Designing a nanobody against a DUF1130 protein

The binding site on this DUF1130-containing protein from Flavobacteriaceae poses a problem of mixed chemistry. Its helices and strands present nonpolar side chains alongside many carboxylates and a few lysines. A binder must cover the nonpolar surface without stripping water from charges for which it offers no partner. All structures and outcomes here are computer predictions, based on how a model rates each interface, and none is measured.

Target: MHPEIFTIGYGNQRIEDIIFKLKRFGVTLLVDVRTTPFSRFNPNFRKVKLELHLMNNDIKYLFLGNELGGRPNDVSCYTDNVVDYDKVIRTEIFQEGINAVKELSTDFNIVLLCAELNPNSCHRKAMIGDYLELMGYRVKHILKDGTILNELF

Starting nanobody: QVQLVESGGGLVQAGGSLRLSCAASGRTLSTLGYGWFRQAPGKEREFVAAIYRSGSDTYYADSVKGRFTISRDNAKNTVYLQMNSLKPEDTAVYYCAARITRSGITQRSVYVYWGQGTQVTVSS

Structure prediction before any mutation:
């Protein structure tokens, strides 16, 4: 049985709300899977500030947006100018990113971070999470209210 | 679970040489790429040099190219930074770091394992 891997999308949440949830689930490594780790409206989620907040809370930061971002630079990953996840998952760079997450999950309790609030509309689930589940990992999507997608109380 | 410990720092006169060592311990060390970063007082941590897991590919910041050499001994799980022709502006805390991916090797944020750092002081 493989370790659990979490995902989270910050949406319009405050950085304190995100960190509280990460600590509640025992997260020790945040893996940033945004193609561009920038946020116009949430400056605390810009790469440099986010990393500082995490460091102050004993959570490590890793940027894997080059490997696991939802908007790859490789034009061969697109069908009719829309990203095609079936093409992305077959690339060497995506496989490198997935292998990094798998190896790091033995050392860290991992969360994958993106901006989109709803996991059902984000590459963190449709491209990365669903793929990891096919590989035998339990992927848990943390919602705004702190619960896990599709888990009953 | 991967631990990195730097050694070999100290005080050296300008024009001198120093060799830093980074001893790695833990799991799966042969799959890691390594780098050296440095941080001078009041400045951001900056990239110095990187080496691939195979030891065949190396990369250097422009400010150290031709003077510094990164190498690794996989049998000893140790990474080295040979620093020649040292200048006062090379004064910094030097950090060994490890990454698992091949891209972004000059970016601090792709390195997940870090040592505690070793002080290098170059006097004029």
């Amino acid at each position: 049985m493989h370790p659990e891997i979490f995902t989270i999308g910050y949406g319009n949440q405050r950085i304190e709300d995100i960190i509280f949830k990460l600590k509640r689930f025992g997260v020790t490594l945040l893996v940033d899977v945004r193609t561009t780790p920038f946020s116009r409206f949430n400056p605390n989620f810009r790469k440099v500030k986010l990393e500082l907040h995490l460091m102050n809370n004993d959570i490590k930061y890793l940027f894997l947006g080059n490997e696991l971002g939802g908007r790859p630079n490789d034009v061969s990953c697109y069908t009719d100018n829309v990203v095609d996840y079936d093409k992305v998952i077959r690339t060497e760079i995506f496989q490198e990113g997935i292998n990094a997450v798998k190896e790091l999950s033995t050392d860290f309790n991992i969360v994958l971070l993106c901006a989109e609030l709803n996991p059902n509309s984000c590459h963190r689930k449709a491209m990365i999470g669903d793929y990891l589940e096919l590989m035998g990992y339990r992927v848990k999507h943390i919602l705004k209210d702190g619960t896990i997608l599709n888990e009953l109380f | 679970q991967v631990q990195l410990v730097e050694s070999g720092g100290g005080l050296v006169q300008a024009g001198g040489s120093l060799r830093l060592s980074c001893a790695a311990s833990g799991r799966t060390l042969s799959t890691l790429g390594y780098g050296w970063f440095r941080q001078a007082p009041g400045k951001e941590r900056e990239f110095v040099a990187a080496i691939y897991r195979s030891g065949s590919d190396t990369y250097y910041a422009d400010s150290v190219k031709g003077r510094f050499t990164i190498s690794r001994d996989n049998a000893k799980n140790t990474v080295y930074l040979q620093m020649n022709s040292l200048k006062p502006e090379d004064t910094a805390v030097y950090y060994c770091a490890a990454r698992i991916t091949r891209s972004g090797i000059t970016q601090r944020s792709v390195y997940v394992y870090w040592g505690q750092g070793t002080q290098v002081t170059v006097s004029s």

Residues are numbered sequentially along each chain, rather than by an antibody scheme. The starting nanobody, which meets the target mainly through CDR3, is the first baseline. Each design is made from the current baseline and compared with it, and its substitutions are kept only if it scores higher.

Design 1. S103R/Y113L scores far below the baseline. In the binder's CDR3, S103 hydrogen-bonds to target E67, while Y113 lies against target L104 and F108 and hydrogen-bonds to D107. Leucine cannot make that bond, and arginine needs much more room than serine. The variant cannot be placed reliably on the target, and either substitution could be responsible.

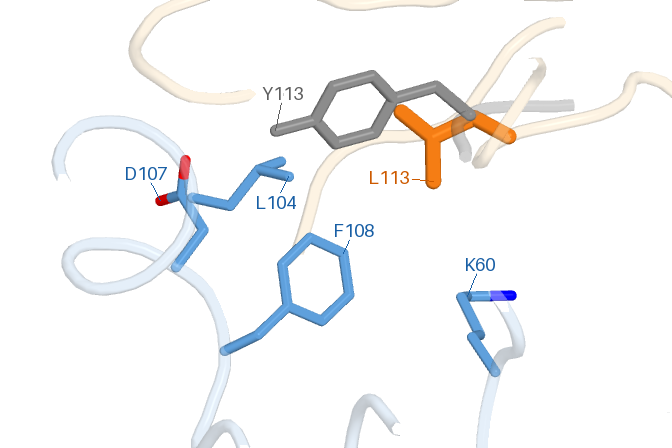
Binder Y113L near target L104, D107 and F108, with the old side chain gray, the new one orange and target residues blue. The close-ups each come from a single predicted structure, whose polar contacts are dashed; the text follows the consensus of the predictions, so the two can differ.

Design 2. S109D is predicted to be harmful. This CDR3 serine hydrogen-bonds to target K47, rests against Y61 and pairs its backbone with that of F63. Aspartate might seem a natural partner for lysine, but no dependable complex emerges. Perhaps the position is too confined for a carboxylate.

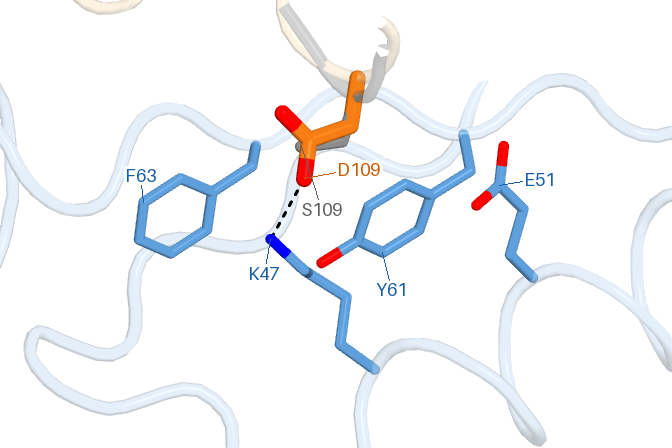
Binder S109D with target K47, Y61 and F63.

Design 3. S109V/V110L is predicted to be very damaging. Valine removes the hydroxyl that binder S109 offers target K47, and leucine enlarges a CDR3 neighbor that only grazes target L62 and F63. The binding geometry becomes uncertain, and this comparison cannot separate the two effects.

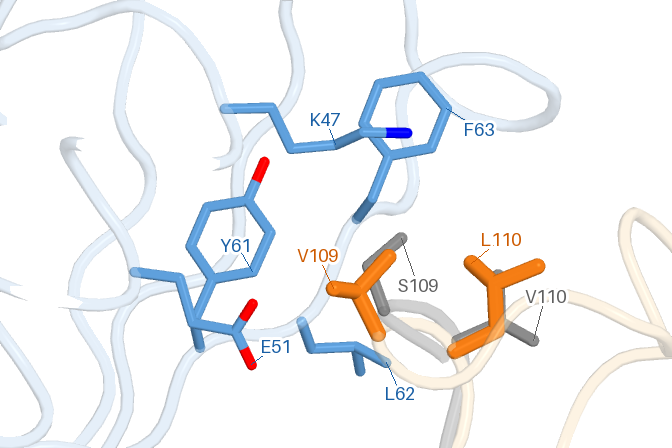
Binder S109V/V110L beside target K47, Y61, L62 and F63.

Design 4. R102L/R108K scores far below the baseline. Both CDR3 arginines form salt bridges, R102 with target E92 and E96, and R108 with target E51. Removing one charge and shortening the reach of the other may cost those pairings, although there is no trustworthy structure to check.

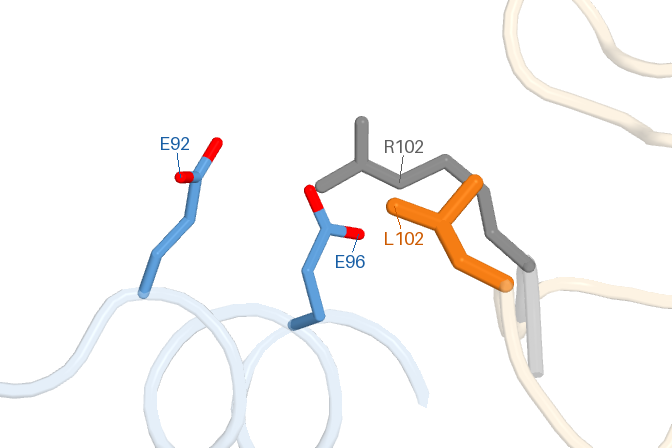
Binder R102L with target E92 and E96.

Design 5. S103D is predicted to be harmful. It puts a negative charge where the binder's serine hydrogen-bonds to target E67. Repulsion between carboxylates is a plausible cause, but the variant's placement is unresolved.

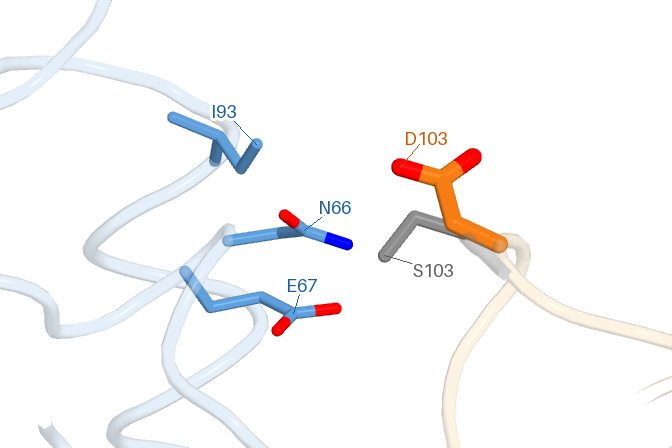
Binder S103D near target N66, E67 and I93.

Design 6. On its own, V110L scores far below the baseline. The binder's valine only brushes target L62 and F63, yet with leucine no convincing complex forms. Such light contact does not explain the loss; the β-branched valine may help shape the loop. This substitution could suffice to account for design 3.

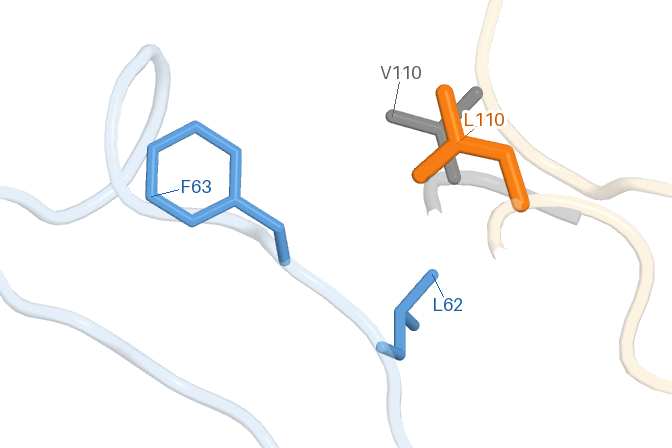
Binder V110L beside target L62 and F63.

Design 7. R27Y, in CDR1, is predicted to be strongly damaging. The arginine makes only glancing contact with target T106, and the tyrosine variant has no reliable orientation. That contact offers little explanation, though a positive charge may be useful near this acidic part of the target.

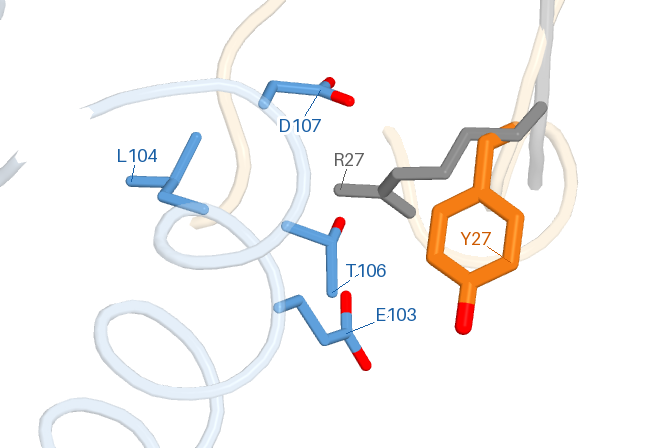
Binder R27Y near target E103, T106 and D107.

Design 8. R27K/S109A scores far below the baseline. Lysine preserves the charge at binder position 27, while alanine removes the hydroxyl directed at target K47. Loss of that hydrogen bond is a reasonable suspect, but the complex is poorly defined and neither substitution is tested alone.

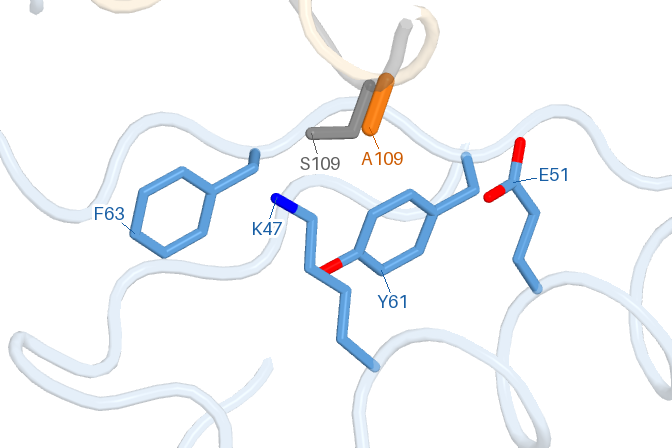
Binder S109A with target K47, Y61 and F63.

Design 9. S103D/Y111F is predicted to be very harmful. Aspartate again replaces the serine that bonds to target E67, and no clear binding mode results. Binder Y111, in CDR3, has no consistent target contact, so the larger loss than in design 5 hints at an indirect role for its hydroxyl.

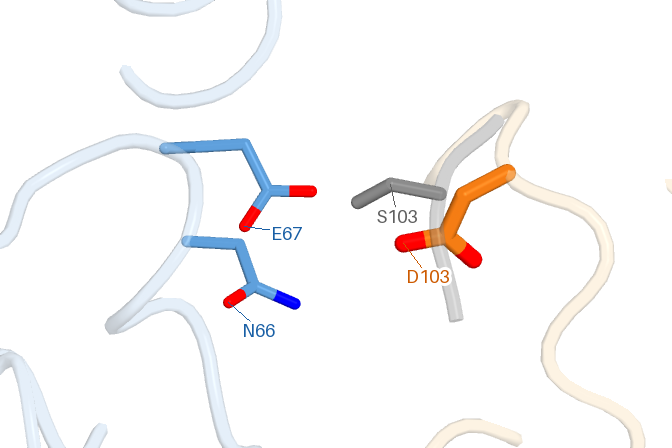
Binder S103D beside target N66 and E67.

Design 10. S103L is predicted to be helpful and becomes the baseline. The binder exchanges its serine hydrogen bond to target E67 for packing against N66 and I93. Covering nonpolar surface probably repays the loss of a bond for which water competes. Elsewhere, binder Q1 gains a backbone hydrogen bond to target D107, and binder R102 loses one to target E96.

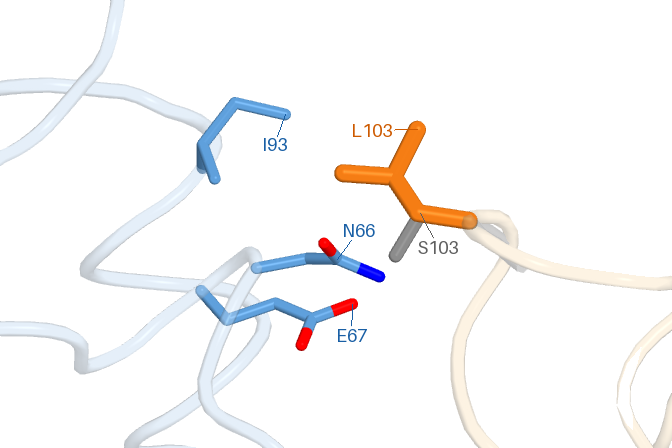
Binder S103L with target N66, E67 and I93.

Design 11. Q107D scores above the baseline and is carried forward. The CDR3 glutamine scarcely reaches target K47, whereas aspartate forms a salt bridge with it. Binder S109 also settles against that lysine, while binder Q1 loses its new hydrogen bond. Comparison with S109D suggests that a complementary charge helps only from a position that can accommodate it.

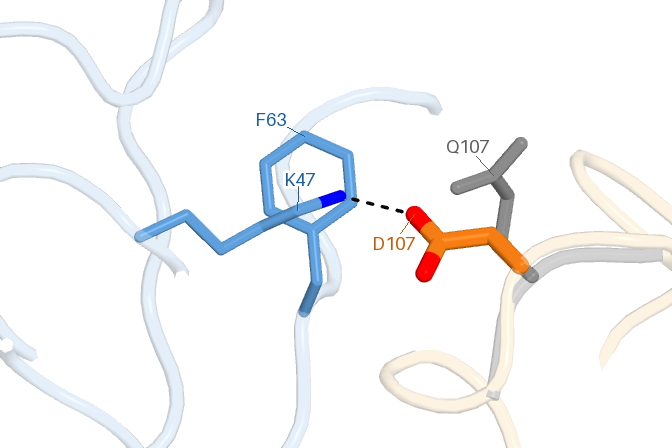
Binder Q107D near target K47 and F63.

Design 12. D107S in the binder scores below the baseline. The salt bridge to target K47 dwindles to marginal contact, and the return of binder Q1's hydrogen bond does not compensate. Since both neutral residues trail aspartate, charge appears to be what matters here.

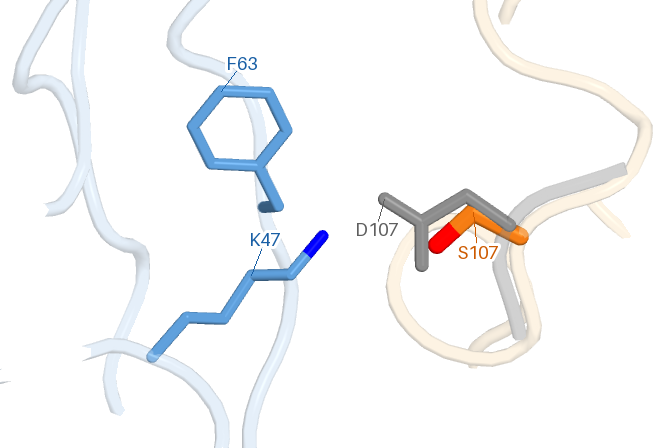
Binder D107S near target K47 and F63.

Design 13. L103F/Y111T is predicted to be highly damaging. The nanobody docks differently: its residue 103 leaves target N66 and I93 for a patch including Y85, I89, Y131 and L134, and its residue 111 loses a faint contact with target L62. The phenyl ring may be too large for the original site, or the loop may need its tyrosine.

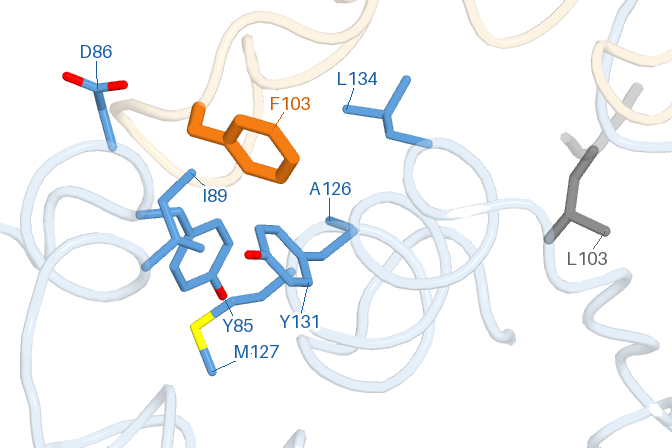
Binder L103F near target Y85, I89, Y131 and L134, with the old binder laid onto the new pose.

Design 14. R108K is predicted to be tolerated, scoring about level with the baseline, so arginine stays. The binder's salt bridge to target E51 fades to a slight touch, while binder Q1 regains its hydrogen bond. The bridge therefore seems dispensable in this background.

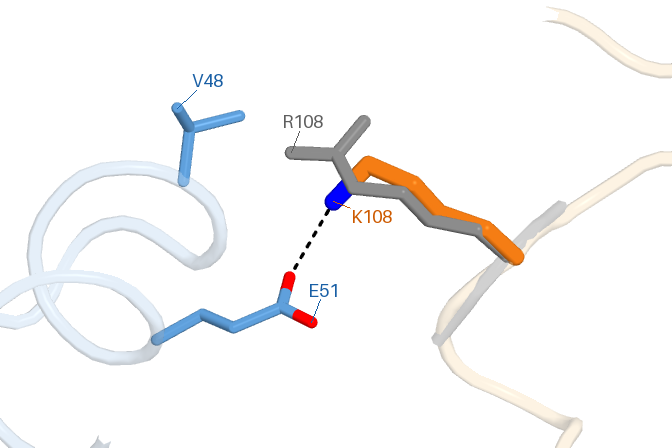
Binder R108K beside target V48 and E51.

Design 15. R99K/V112I is predicted to be advantageous, and both CDR3 substitutions are kept. Binder residue 99 has no persistent target contact before or after. At binder position 112, valine touches target L29, L104 and F108, whereas isoleucine touches L29, L62 and L104. Its extra carbon may fill this nonpolar patch better, though the pair must share the credit. Hydrogen bonds also appear from binder Q1, S30 and R102 to target D107, E103 and E96, respectively.

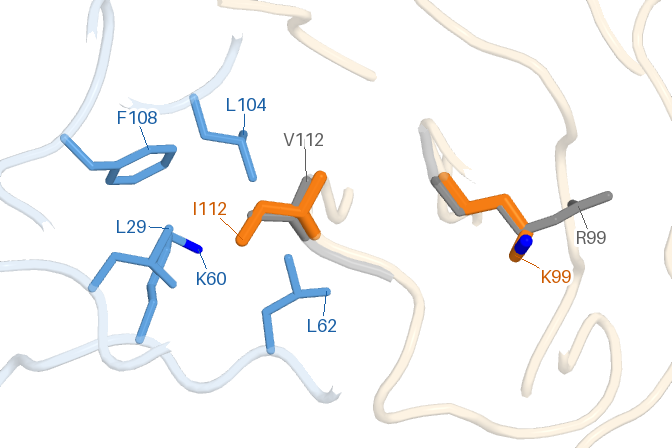
Binder R99K/V112I with target L29, L62, L104 and F108.

Design 16. L32K/I100L scores above the baseline and replaces it. In CDR1, residue 32 only skims target E96 as either leucine or lysine. In CDR3, L100 keeps the isoleucine's packing against target A100 and L104 but not E103, and binder T101 gains a hydrogen bond to target E67. Better seating of the loop or attraction between lysine and the acidic helix could contribute.

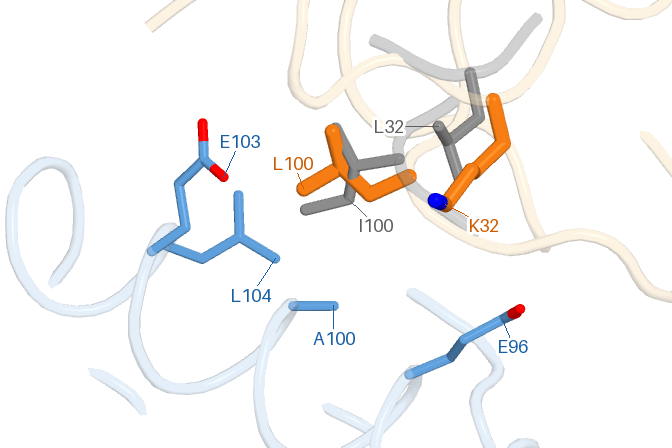
Binder L32K/I100L with target E96, A100, E103 and L104.

Design 17. S30I/R102L is predicted to be harmless but brings no clear gain, and the baseline stands. In CDR1, I30 trades a hydrogen bond to target E103 for packing against it. Binder L102 gives up the salt bridges to target E92 and E96 but retains the packing and backbone hydrogen bond with E96. Binder R27 loses its packing against target E103 and its salt bridge to target D107. New nonpolar contact may offset these losses.

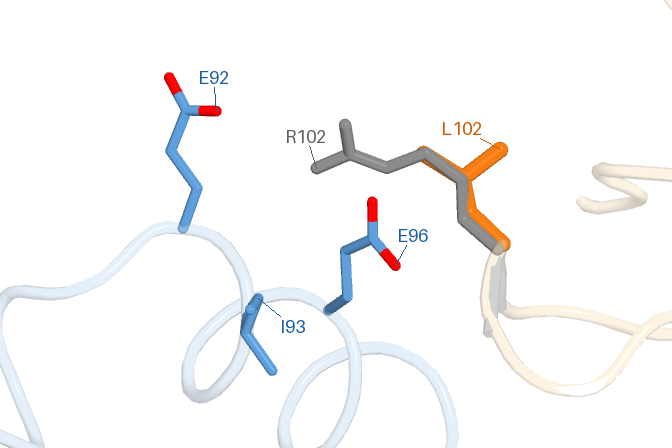
Binder R102L near target E92, I93 and E96.

The best design overall is design 16, which carries L32K/R99K/I100L/S103L/Q107D/V112I and scores far above the starting nanobody, with a confidently predicted interface.

Final nanobody: QVQLVESGGGLVQAGGSLRLSCAASGRTLSTKGYGWFRQAPGKEREFVAAIYRSGSDTYYADSVKGRFTISRDNAKNTVYLQMNSLKPEDTAVYYCAAKLTRLGITDRSVYIYWGQGTQVTVSS

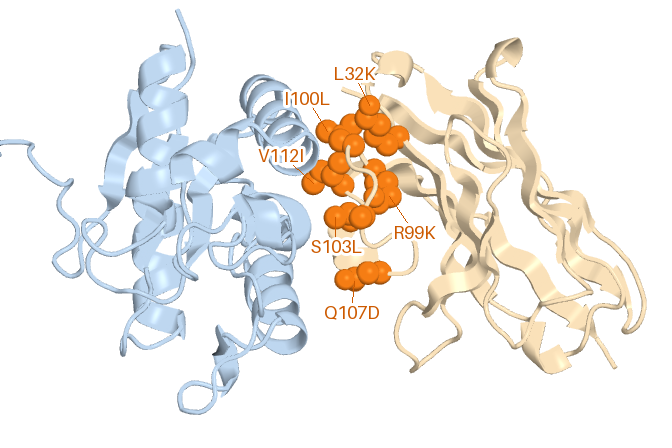
The whole final complex, with the target pale blue, the binder pale orange and side chains that differ from the start as orange spheres.

For this target, the predictions favor a CDR3 that combines aliphatic packing with well-placed polar groups. Binder L103 covers target N66 and I93, and an aspartate at binder position 107 pairs with target K47; single substitutions support both. Binder L100 and I112 cover the nonpolar surface around target L104, although each arrives with another substitution. Serine is favored at binder position 109, where the backbone pairs with target F63, and valine at 110.

Around this core, binder R27, S30, T101, R102 and Y113 supply positive charges or hydrogen bonds to target E67, E92, E96, E103 and D107. The salt bridges of binder R102 and R108 appear negotiable in the improved backgrounds, though replacing both in the starting nanobody is very costly. In the binder, the predictions disfavor aspartate at 103 or 109, leucine at 110 and tyrosine at 27. Less directly, paired substitutions argue against very large residues at 103 and against replacing Y111 or Y113.